# Mutating an antibody Fv against Legionella acyl carrier protein

The starting antibody covered a largely hydrophobic patch of Legionella acyl carrier protein, formed by two helical stretches and the loop between them. All structures and outcomes here were computed, and none was confirmed by experiment.

Target: MKREQVTERIQELFRDVFDDQSLVIHESMSSSNLATWDSLHHISLLVAIQNEFQIKFSLIEIQDLQNIGSIIDLILQHVNAE

Starting design: VH: QVQLVQSGAEVKKPGSSVKVSCKASGGLYVDDAISWVRQAPGQGLEWMGWIQPAFGVTNYAQKFQGRVIITADESSNTAYMELNSLKSEDTAVYYCAKASLGNVISRSGGLGILIEIWGQGTMVTVSS VL: DIVLTQTPLSLPVSLGDQASISCRSSQSLLHSNGNTYLHWYLQKPGQSPKLLIYKVSNRASGVPDRFSGSGSGTDFTLKISRVEAEDLGVYFCSQSTQPSELTFGAGTKLELK

Predicted complex (target, then binder):
């Protein structure tokens, strides 16, 4: 998959999890600059991503996620690993 | 395949505390929780609480609220259960167990937890 | 608190018998999402419990088809069509309808006559 395809699919997941249909994501967004992004929303988002892409994230893999860009990087690592 | 390996048996005096460890040797995923359940000799199973290790979200059984502290070290895939102010009736085998959270929805609150895999148990004896 | 009441507490059998264990809940276990979070565990002597049946009637991986679960609302049953020696032990029902309250029945000991 390409980065743009992943971004488009997770855009809808963000809107659903945060209950905000006007939300437009960009790769620099993080819990530090989106006030509604607390730990429960973070868990819900990662679980939604696991289900959307049929992948599983280990605890080690998620320790260093900084922003949406690093989340997209992690998704691409899983889906392109075959 | 995940295995849960618990720390060894302990003998404690009344009024002291115990901390039992639980390591997931196959690793944990973001939707995993570690539940703690105890079983007194010849008795049934009693749920104590659970933790979601990824972010440290906890739920405690009301009976143990204020006496139990459940923590996790996500870098080592290890959970801990600490029980304070021990009494003789706390003598039991303490199990950790891996559970699936499904979708954690704090707003609706309503998803069930399924305990799938149990550790070997840790005998804690509280005696004078 | 949701209370689970198992009957009988002790069930003596001969090998090859059919066995039936009841679990009754103090309130409905039907979740608003349509699921019923009633599970069964087997604890063999000297072992940790193992998942047997989840969500009323679903057998866990590796569980023989002689085990079946049924029920709804507040009344649930575990059946063993032909008891084998490996089935002996204590059976617990459990509910996990809400994440803040997991409970277990007192157990039913399946033992030889």
């Amino acid at each position: 998959m390409k980065r743009e395809q992943v971004t488009e699919r997770i855009q809808e997941l963000f809107r659903d999890v945060f209950d905000d249909q006007s939300l437009v994501i960009h790769e620099s967004m993080s819990s530090s600059n989106l006030a509604t992004w607390d730990s429960l929303h973070h868990i819900s988002l990662l679980v939604a991503i696991q289900n959307e892409f049929q992948i599983k994230f280990s605890l080690i893999e998620i320790q260093d996620l900084q922003n949406i860009g690093s989340i997209i990087d992690l998704i691409l690592q899983h889906v392109n690993a075959e | 395949q995940v295995q849960l390996v618990q720390s060894g048996a302990e003998v404690k005096k009344p009024g002291s505390s115990v901390k039992v460890s639980c390591k997931a040797s196959g690793g944990l995923y973001v939707d995993d929780a570690i539940s703690w359940v105890r079983q007194a000799p010849g008795q049934g199973l009693e749920w104590m609480g659970w933790i979601q290790p990824a972010f440290g979200v906890t739920n405690y059984a009301q009976k143990f609220q204020g006496r139990v502290i459940i923590t996790a070290d996500e870098s080592s895939n290890t959970a801990y259960m600490e029980l304070n102010s021990l009494k003789s009736e706390d003598t039991a085998v303490y199990y950790c167990a891996k559970a699936s959270l499904g979708n954690v929805i704090s707003r609706s609150g309503g998803l069930g937890i399924l305990i799938e895999i149990w550790g070997q148990g840790t005998m804690v004896t509280v005696s004078s | 608190d949701i209370v689970l009441t198992q009957t009988p507490l002790s069930l003596p059998v001969s090998l090859g018998d059919q066995a039936s264990i009841s679990c009754r809940s103090s309130q409905s276990l039907l979740h608003s999402n349509g699921n019923t979070y009633l599970h069964w565990y087997l604890q063999k002597p000297g072992q940790s419990p193992k998942l047997l049946i989840y969500k009323v009637s679903n057998r866990a991986s590796g569980v023989p088809d002689r085990f079946s679960g049924s029920g709804s609302g507040t009344d649930f049953t575990l059946k063993i069509s032909r008891v084998e020696a490996e089935d002996l032990g204590v059976y617990f029902c459990s509910q996990s309808t809400q994440p803040s309250e997991l409970t277990f029945g007192a157990g039913t000991k399946l033992e030889l006559k």

HC and LC denote the antibody's heavy and light chains, each numbered sequentially. Residues without either label belong to the target.

HC Leu28 through HC Asp31, in CDR-H1, lay along the target's Lys56 to Leu59, with HC Val30 reaching Leu46, Gln50 and Ile62. HC Phe55, in CDR-H2, rested on His42, Ile43, Leu46 and Ile62.

## Trial 1: HC G102V and R107F

In CDR-H3, HC Gly102 had no steady contact and HC Arg107 grazed Asp16 and Val17. The variant scored below the starting design and was dropped. Neither replacement settled on the target, so the added hydrophobic bulk apparently found no partner.

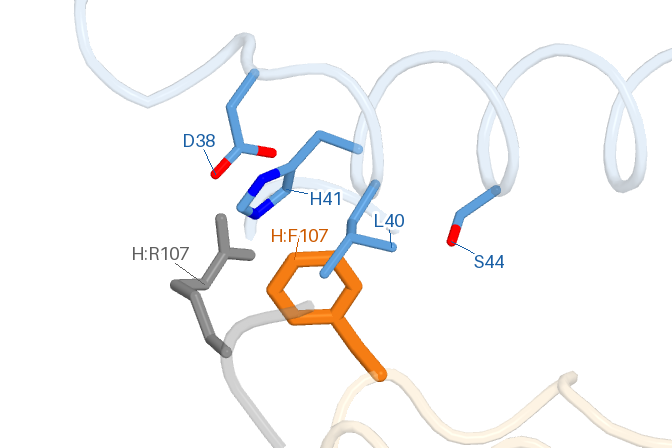
HC R107F near target Asp38, Leu40, His41 and Ser44, with the old binder laid onto the new pose, the old side chain gray, the new one orange and target residues blue. In every panel, a dashed line is a polar contact in that particular model; the text counts only contacts that most of the models share.

## Trial 2: HC D31S and G102E

HC Asp31 formed a salt bridge with Lys56, while HC Gly102 had no regular partner. This pair was expected to be a much stronger binder and became the running best.

HC Ser31 hydrogen-bonded to Gln50, and HC Glu102 brushed Val47. HC Val30 gained packing on Phe57 and HC Leu111 on Ser44, while HC Tyr29 lost Ser58. A small, neutral serine may have let CDR-H1 seat better, but neither mutation was tested alone.

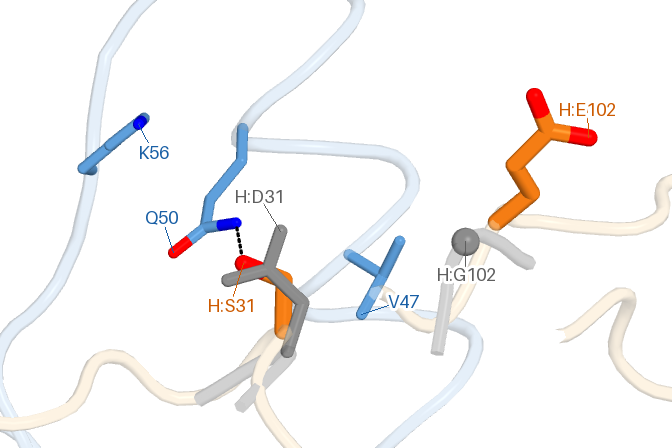
HC D31S and G102E with target Val47, Gln50 and Lys56.

## Trial 3: HC Y29D and I105S

HC Tyr29 lay against Lys56 and Phe57, and HC Ile105 lightly touched Asp16 and Ala48. The variant scored level with the running best and was not kept.

HC Asp29 hydrogen-bonded to Gln50 and packed on Lys56, while HC Ser105 only skimmed Asp16. New hydrogen bonds elsewhere, to Gln63 and Asp16, may have offset the lost packing of HC Tyr29 and HC Val30 on Phe57.

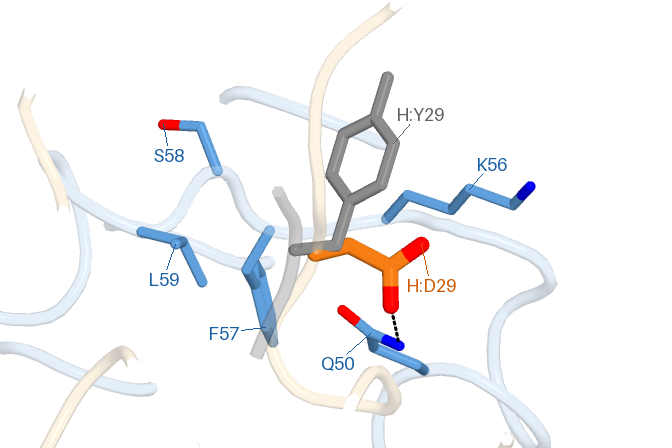
HC Y29D with target Gln50 and Lys56 to Leu59.

## Trial 4: HC N103L

HC Asn103 packed on Val47 and Ala48. With leucine, the design was expected to be a stronger binder, and it became the running best.

HC Leu103 made only light contact with Val17, Ser44, Val47 and Ala48, and HC Phe55 lost Leu46. The contacts alone did not explain the gain, though leucine plausibly suited this mostly nonpolar surface better than an amide.

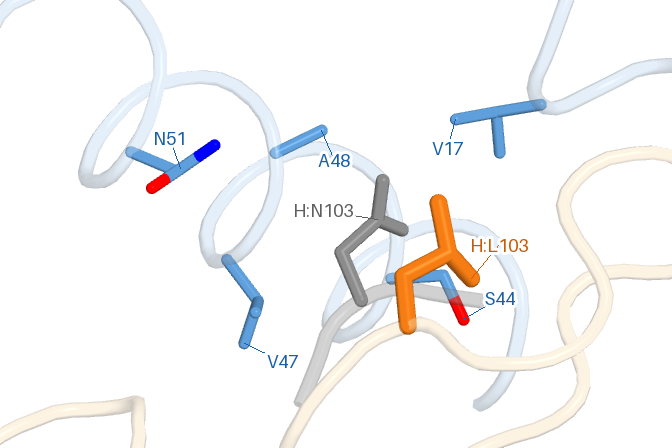
HC N103L with target Val17, Ser44, Val47, Ala48 and Asn51.

## Trial 5: HC Y29E and S31R

HC Tyr29 packed on Lys56 and Phe57, and HC Ser31 hydrogen-bonded to Gln50. The variant scored far below the running best and was discarded.

No reliable pose emerged. Since an acidic residue at HC position 29 had been tolerated in trial 3, suspicion fell on the long, positive arginine near Lys56, though this remained an inference.

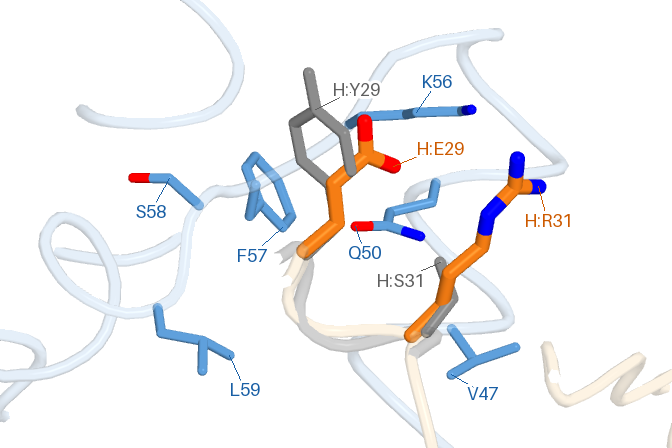
HC Y29E and S31R laid onto the earlier design's pose, with target Val47, Gln50 and Lys56 to Leu59.

## Trial 6: HC L28Q and L103F

HC Leu28 held Leu59 through packing and a backbone hydrogen bond, and HC Leu103 skimmed the surface around Val47. A much weaker binder was expected, and the pair was rejected.

The pose shifted. HC Gln28 had no steady contact, while HC Phe103 moved onto His42, Ile43 and Ile62, with a backbone hydrogen bond to Ser39. HC Val30 lost its packing on Gln50 and Phe57. Either the polar glutamine or the bulky ring could have unseated CDR-H1.

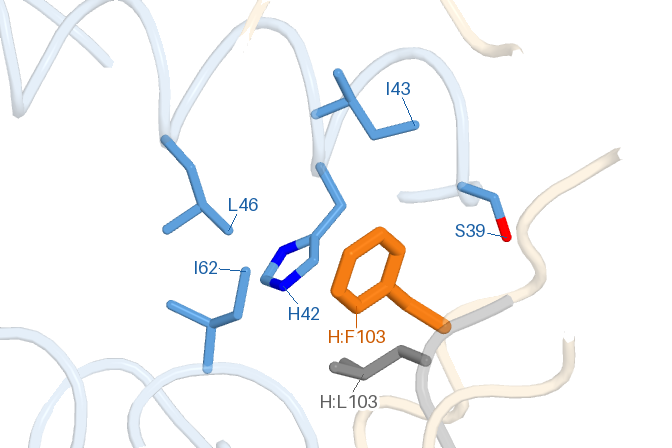
HC L103F with target Ser39, His42, Ile43, Leu46 and Ile62, the old binder laid onto the new pose.

## Trial 7: HC Q52V and S106Y

HC Gln52 rested on Ile43, and HC Ser106 grazed Asp16 and Val17. The result scored far below the running best, and neither mutation was kept. The complex could not be placed with confidence, so contacts offered no explanation. The shorter, branched valine may have fitted poorly by Ile43, but its effect was not isolated.

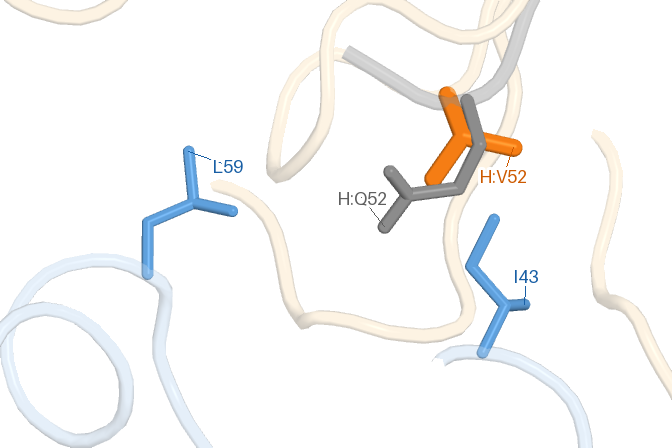
HC Q52V with target Ile43 and Leu59.

## Trial 8: HC L28F and S31F

HC Leu28 gripped Leu59, and HC Ser31 bonded to Gln50. This variant was expected to be a far weaker binder and was set aside. Its pose was uncertain. Phenylalanine could not supply serine's side-chain hydrogen bond and, like arginine earlier, may have been too large for HC position 31.

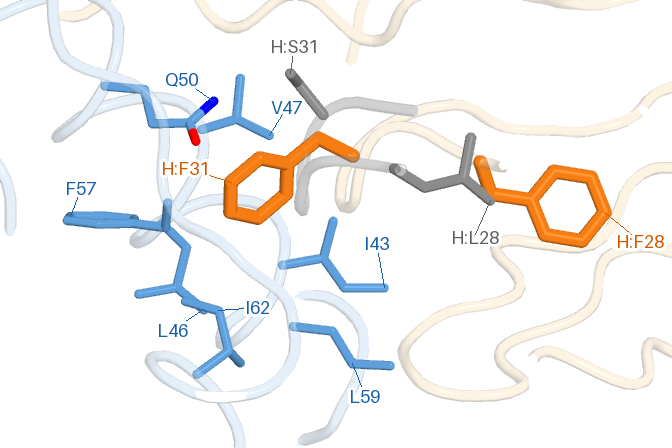
HC L28F and S31F with target Leu46, Val47, Gln50, Phe57 and Leu59.

## Trial 9: HC R107K and S108D

HC Arg107 now packed on Asp19, and HC Ser108 brushed Val17 and His41. The pair scored about even with the running best, which stayed in place. Neither new residue kept a steady contact, suggesting that the old contacts had contributed little.

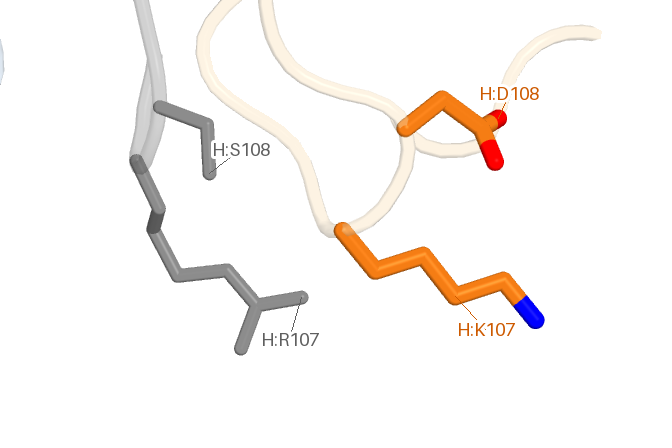
HC R107K and S108D, the old binder laid onto the new pose, with no target residue close enough to draw.

## Trial 10: HC S106R

HC Ser106 lay just within reach of Asp16 and Val17. Arginine left the expected binding essentially unchanged and was not adopted. HC Arg106 packed on Asp16 without forming a salt bridge, so nearness to an acidic residue was apparently not enough.

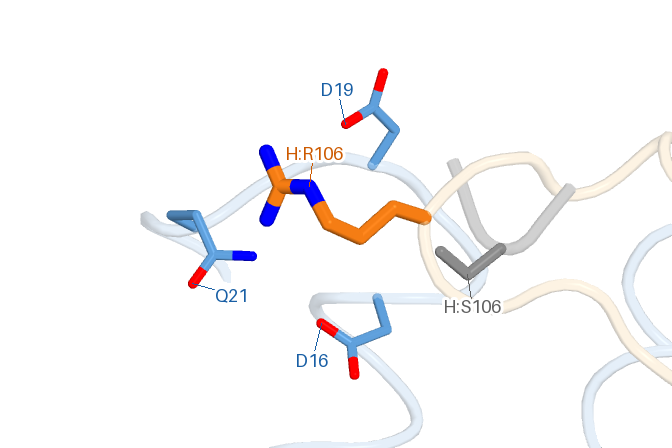
HC S106R with target Asp16, Asp19 and Gln21.

## Trial 11: HC A54G and S106Y

HC Ala54 grazed Leu59 and Ile62, as HC Ser106 did Asp16 and Val17. Together the mutations scored above the running best, and both were carried forward.

HC Tyr106 packed on Leu13 and Ala48 and hydrogen-bonded to Asn51, a good match for a nonpolar ring with a polar tip. HC Gly54 only brushed Leu59. HC Tyr29 regained Ser58, and HC Leu111 lost Ser44. The tyrosine looked the likelier contributor, but glycine might have helped it fit. Trial 7 had included the same tyrosine, so its companion mutation mattered.

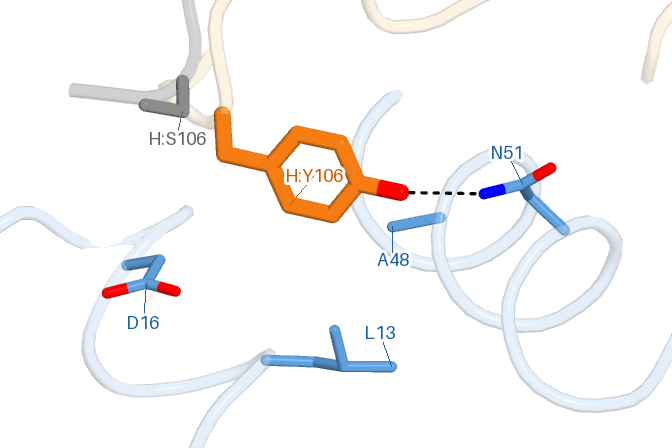
HC S106Y with target Leu13, Asp16, Ala48 and Asn51.

## Trial 12: HC Y29F and Y106L

HC Tyr29 covered Lys56, Phe57 and Ser58, while HC Tyr106 bridged Leu13, Ala48 and Asn51. The variant was expected to be a much weaker binder and was dropped.

HC Phe29 retained Lys56 and Phe57, but HC Leu106 had no steady contact. Leucine's shorter reach and missing hydroxyl probably mattered most, although both tyrosines changed at once.

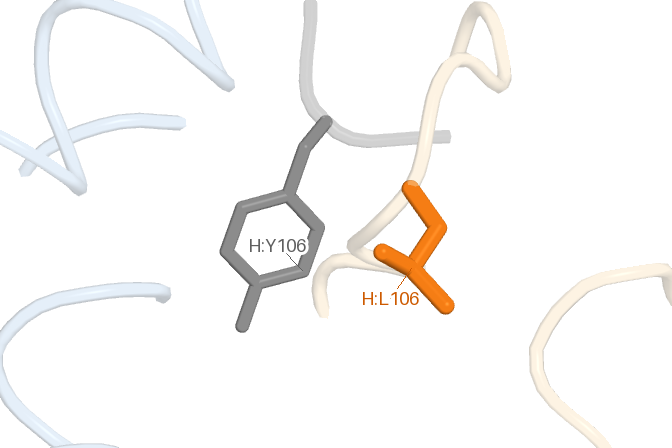
HC Y106L, the old binder laid onto the new pose, with no target residue close enough to draw.

## Trial 13: HC V30L

HC Val30 sat among Leu46, Gln50, Phe57 and Ile62, its backbone hydrogen-bonded to that of Phe57. Leucine scored far below the running best, so valine stayed.

HC Leu30 kept all those contacts and added Val47, so lost contacts could not explain the drop. The pocket may have been too tight for an extra carbon, or valine's branching may have favored the backbone shape needed here.

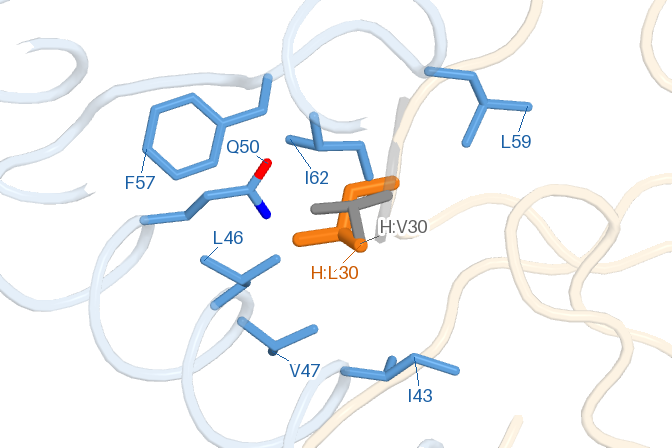
HC V30L with target Leu46, Val47, Gln50, Phe57 and Ile62.

## Trial 14: HC S108R

HC Ser108 by now hydrogen-bonded to the Val17 backbone and to His41, on which it also packed. The variant scored much the same as the running best and was not retained. HC Arg108 merely grazed Leu40, suggesting that the serine's hydrogen bonds were dispensable.

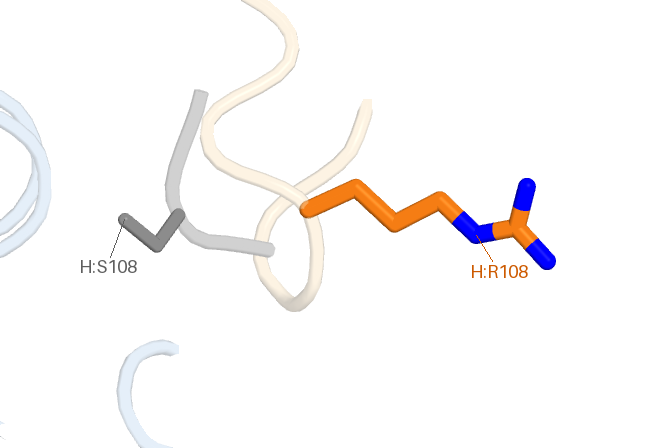
HC S108R, the old binder laid onto the new pose, with no target residue close enough to draw.

## Trial 15: HC Y29D and F55L

HC Tyr29 lay along Lys56 to Ser58, and HC Phe55 covered His42, Ile43 and Ile62. A far weaker binder was expected, and the running best stood.

In a shifted pose, HC Leu55 moved to Ile43, Leu46 and Val47, with a backbone hydrogen bond to Gln50. HC Asp29 had no steady partner, and the bonds from HC Leu28 to Leu59 and HC Ser31 to Gln50 disappeared. Y29D had been tolerated in an earlier background, which pointed tentatively to the loss of the HC Phe55 ring.

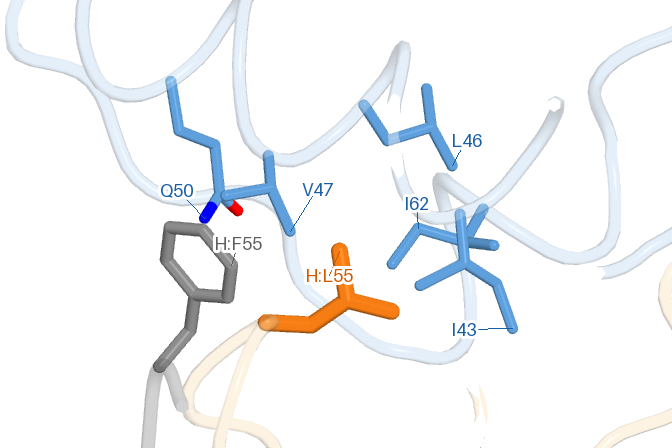
HC F55L with target Ile43, Leu46, Val47, Gln50 and Ile62, the old binder laid onto the new pose.

## Trial 16: HC L28F and V57A

HC Leu28 held Leu59, and HC Val57 packed on Ser39, Leu40 and Ile43. The pair scored below the running best and was not kept.

HC Phe28 preserved both the packing and the backbone bond with Leu59, whereas HC Ala57 only brushed Ile43. The smaller alanine probably cost useful hydrophobic contact, though the phenylalanine could have contributed.

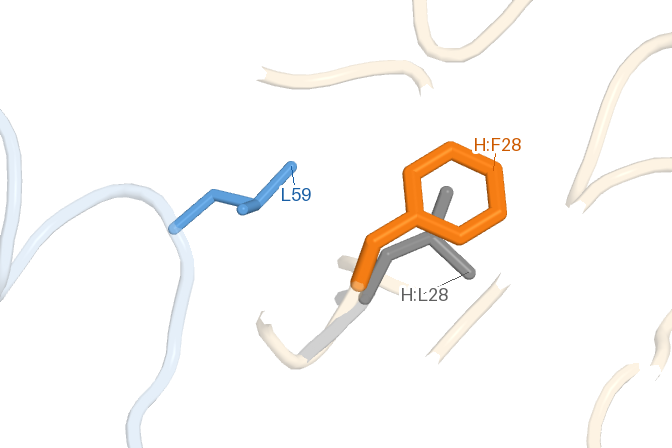
HC L28F with target Leu59.

## The resulting design

The overall best came from trial 11 and carried HC D31S, A54G, G102E, N103L and S106Y, with the LC unchanged. It was expected to be a much stronger binder than the starting design, and its interface was predicted with confidence.

Final design: VH: QVQLVQSGAEVKKPGSSVKVSCKASGGLYVSDAISWVRQAPGQGLEWMGWIQPGFGVTNYAQKFQGRVIITADESSNTAYMELNSLKSEDTAVYYCAKASLELVIYRSGGLGILIEIWGQGTMVTVSS VL: DIVLTQTPLSLPVSLGDQASISCRSSQSLLHSNGNTYLHWYLQKPGQSPKLLIYKVSNRASGVPDRFSGSGSGTDFTLKISRVEAEDLGVYFCSQSTQPSELTFGAGTKLELK

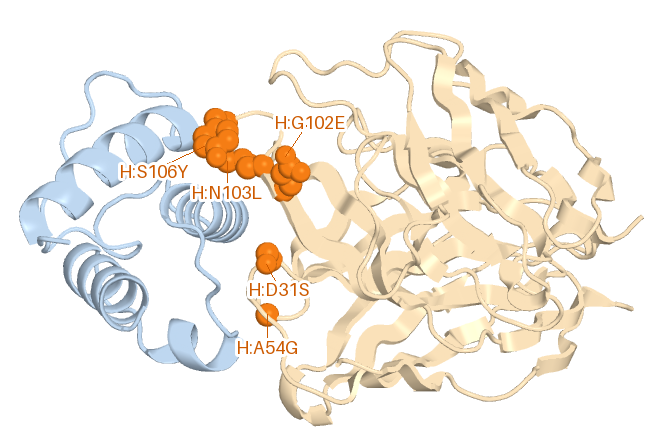
The whole final complex, with the target pale blue, the binder pale orange and side chains that differ from the start as orange spheres.

## What this target wants from a binder

The predictions favored an HC interface built on CDR-H1 backbone bonds to Phe57 and Leu59. That loop did best with a hydrophobic residue at HC position 28, valine at 30 and a small, polar serine at 31 facing Gln50. Around Ile43, they favored keeping HC Gln52, the aromatic HC Phe55 and the aliphatic HC Val57. In CDR-H3, they favored HC Leu103 over Ser44 and Ala48, and HC Tyr106 reaching Leu13 and Asn51. Only the preferences at HC positions 30 and 103 rested on single mutations.

The predictions argued against enlarging HC Val30 and, less directly, against bulk at HC position 31 or trimming HC Phe55, Val57 or Tyr106. Charged substitutions at HC positions 106 to 108 brought no predicted gain.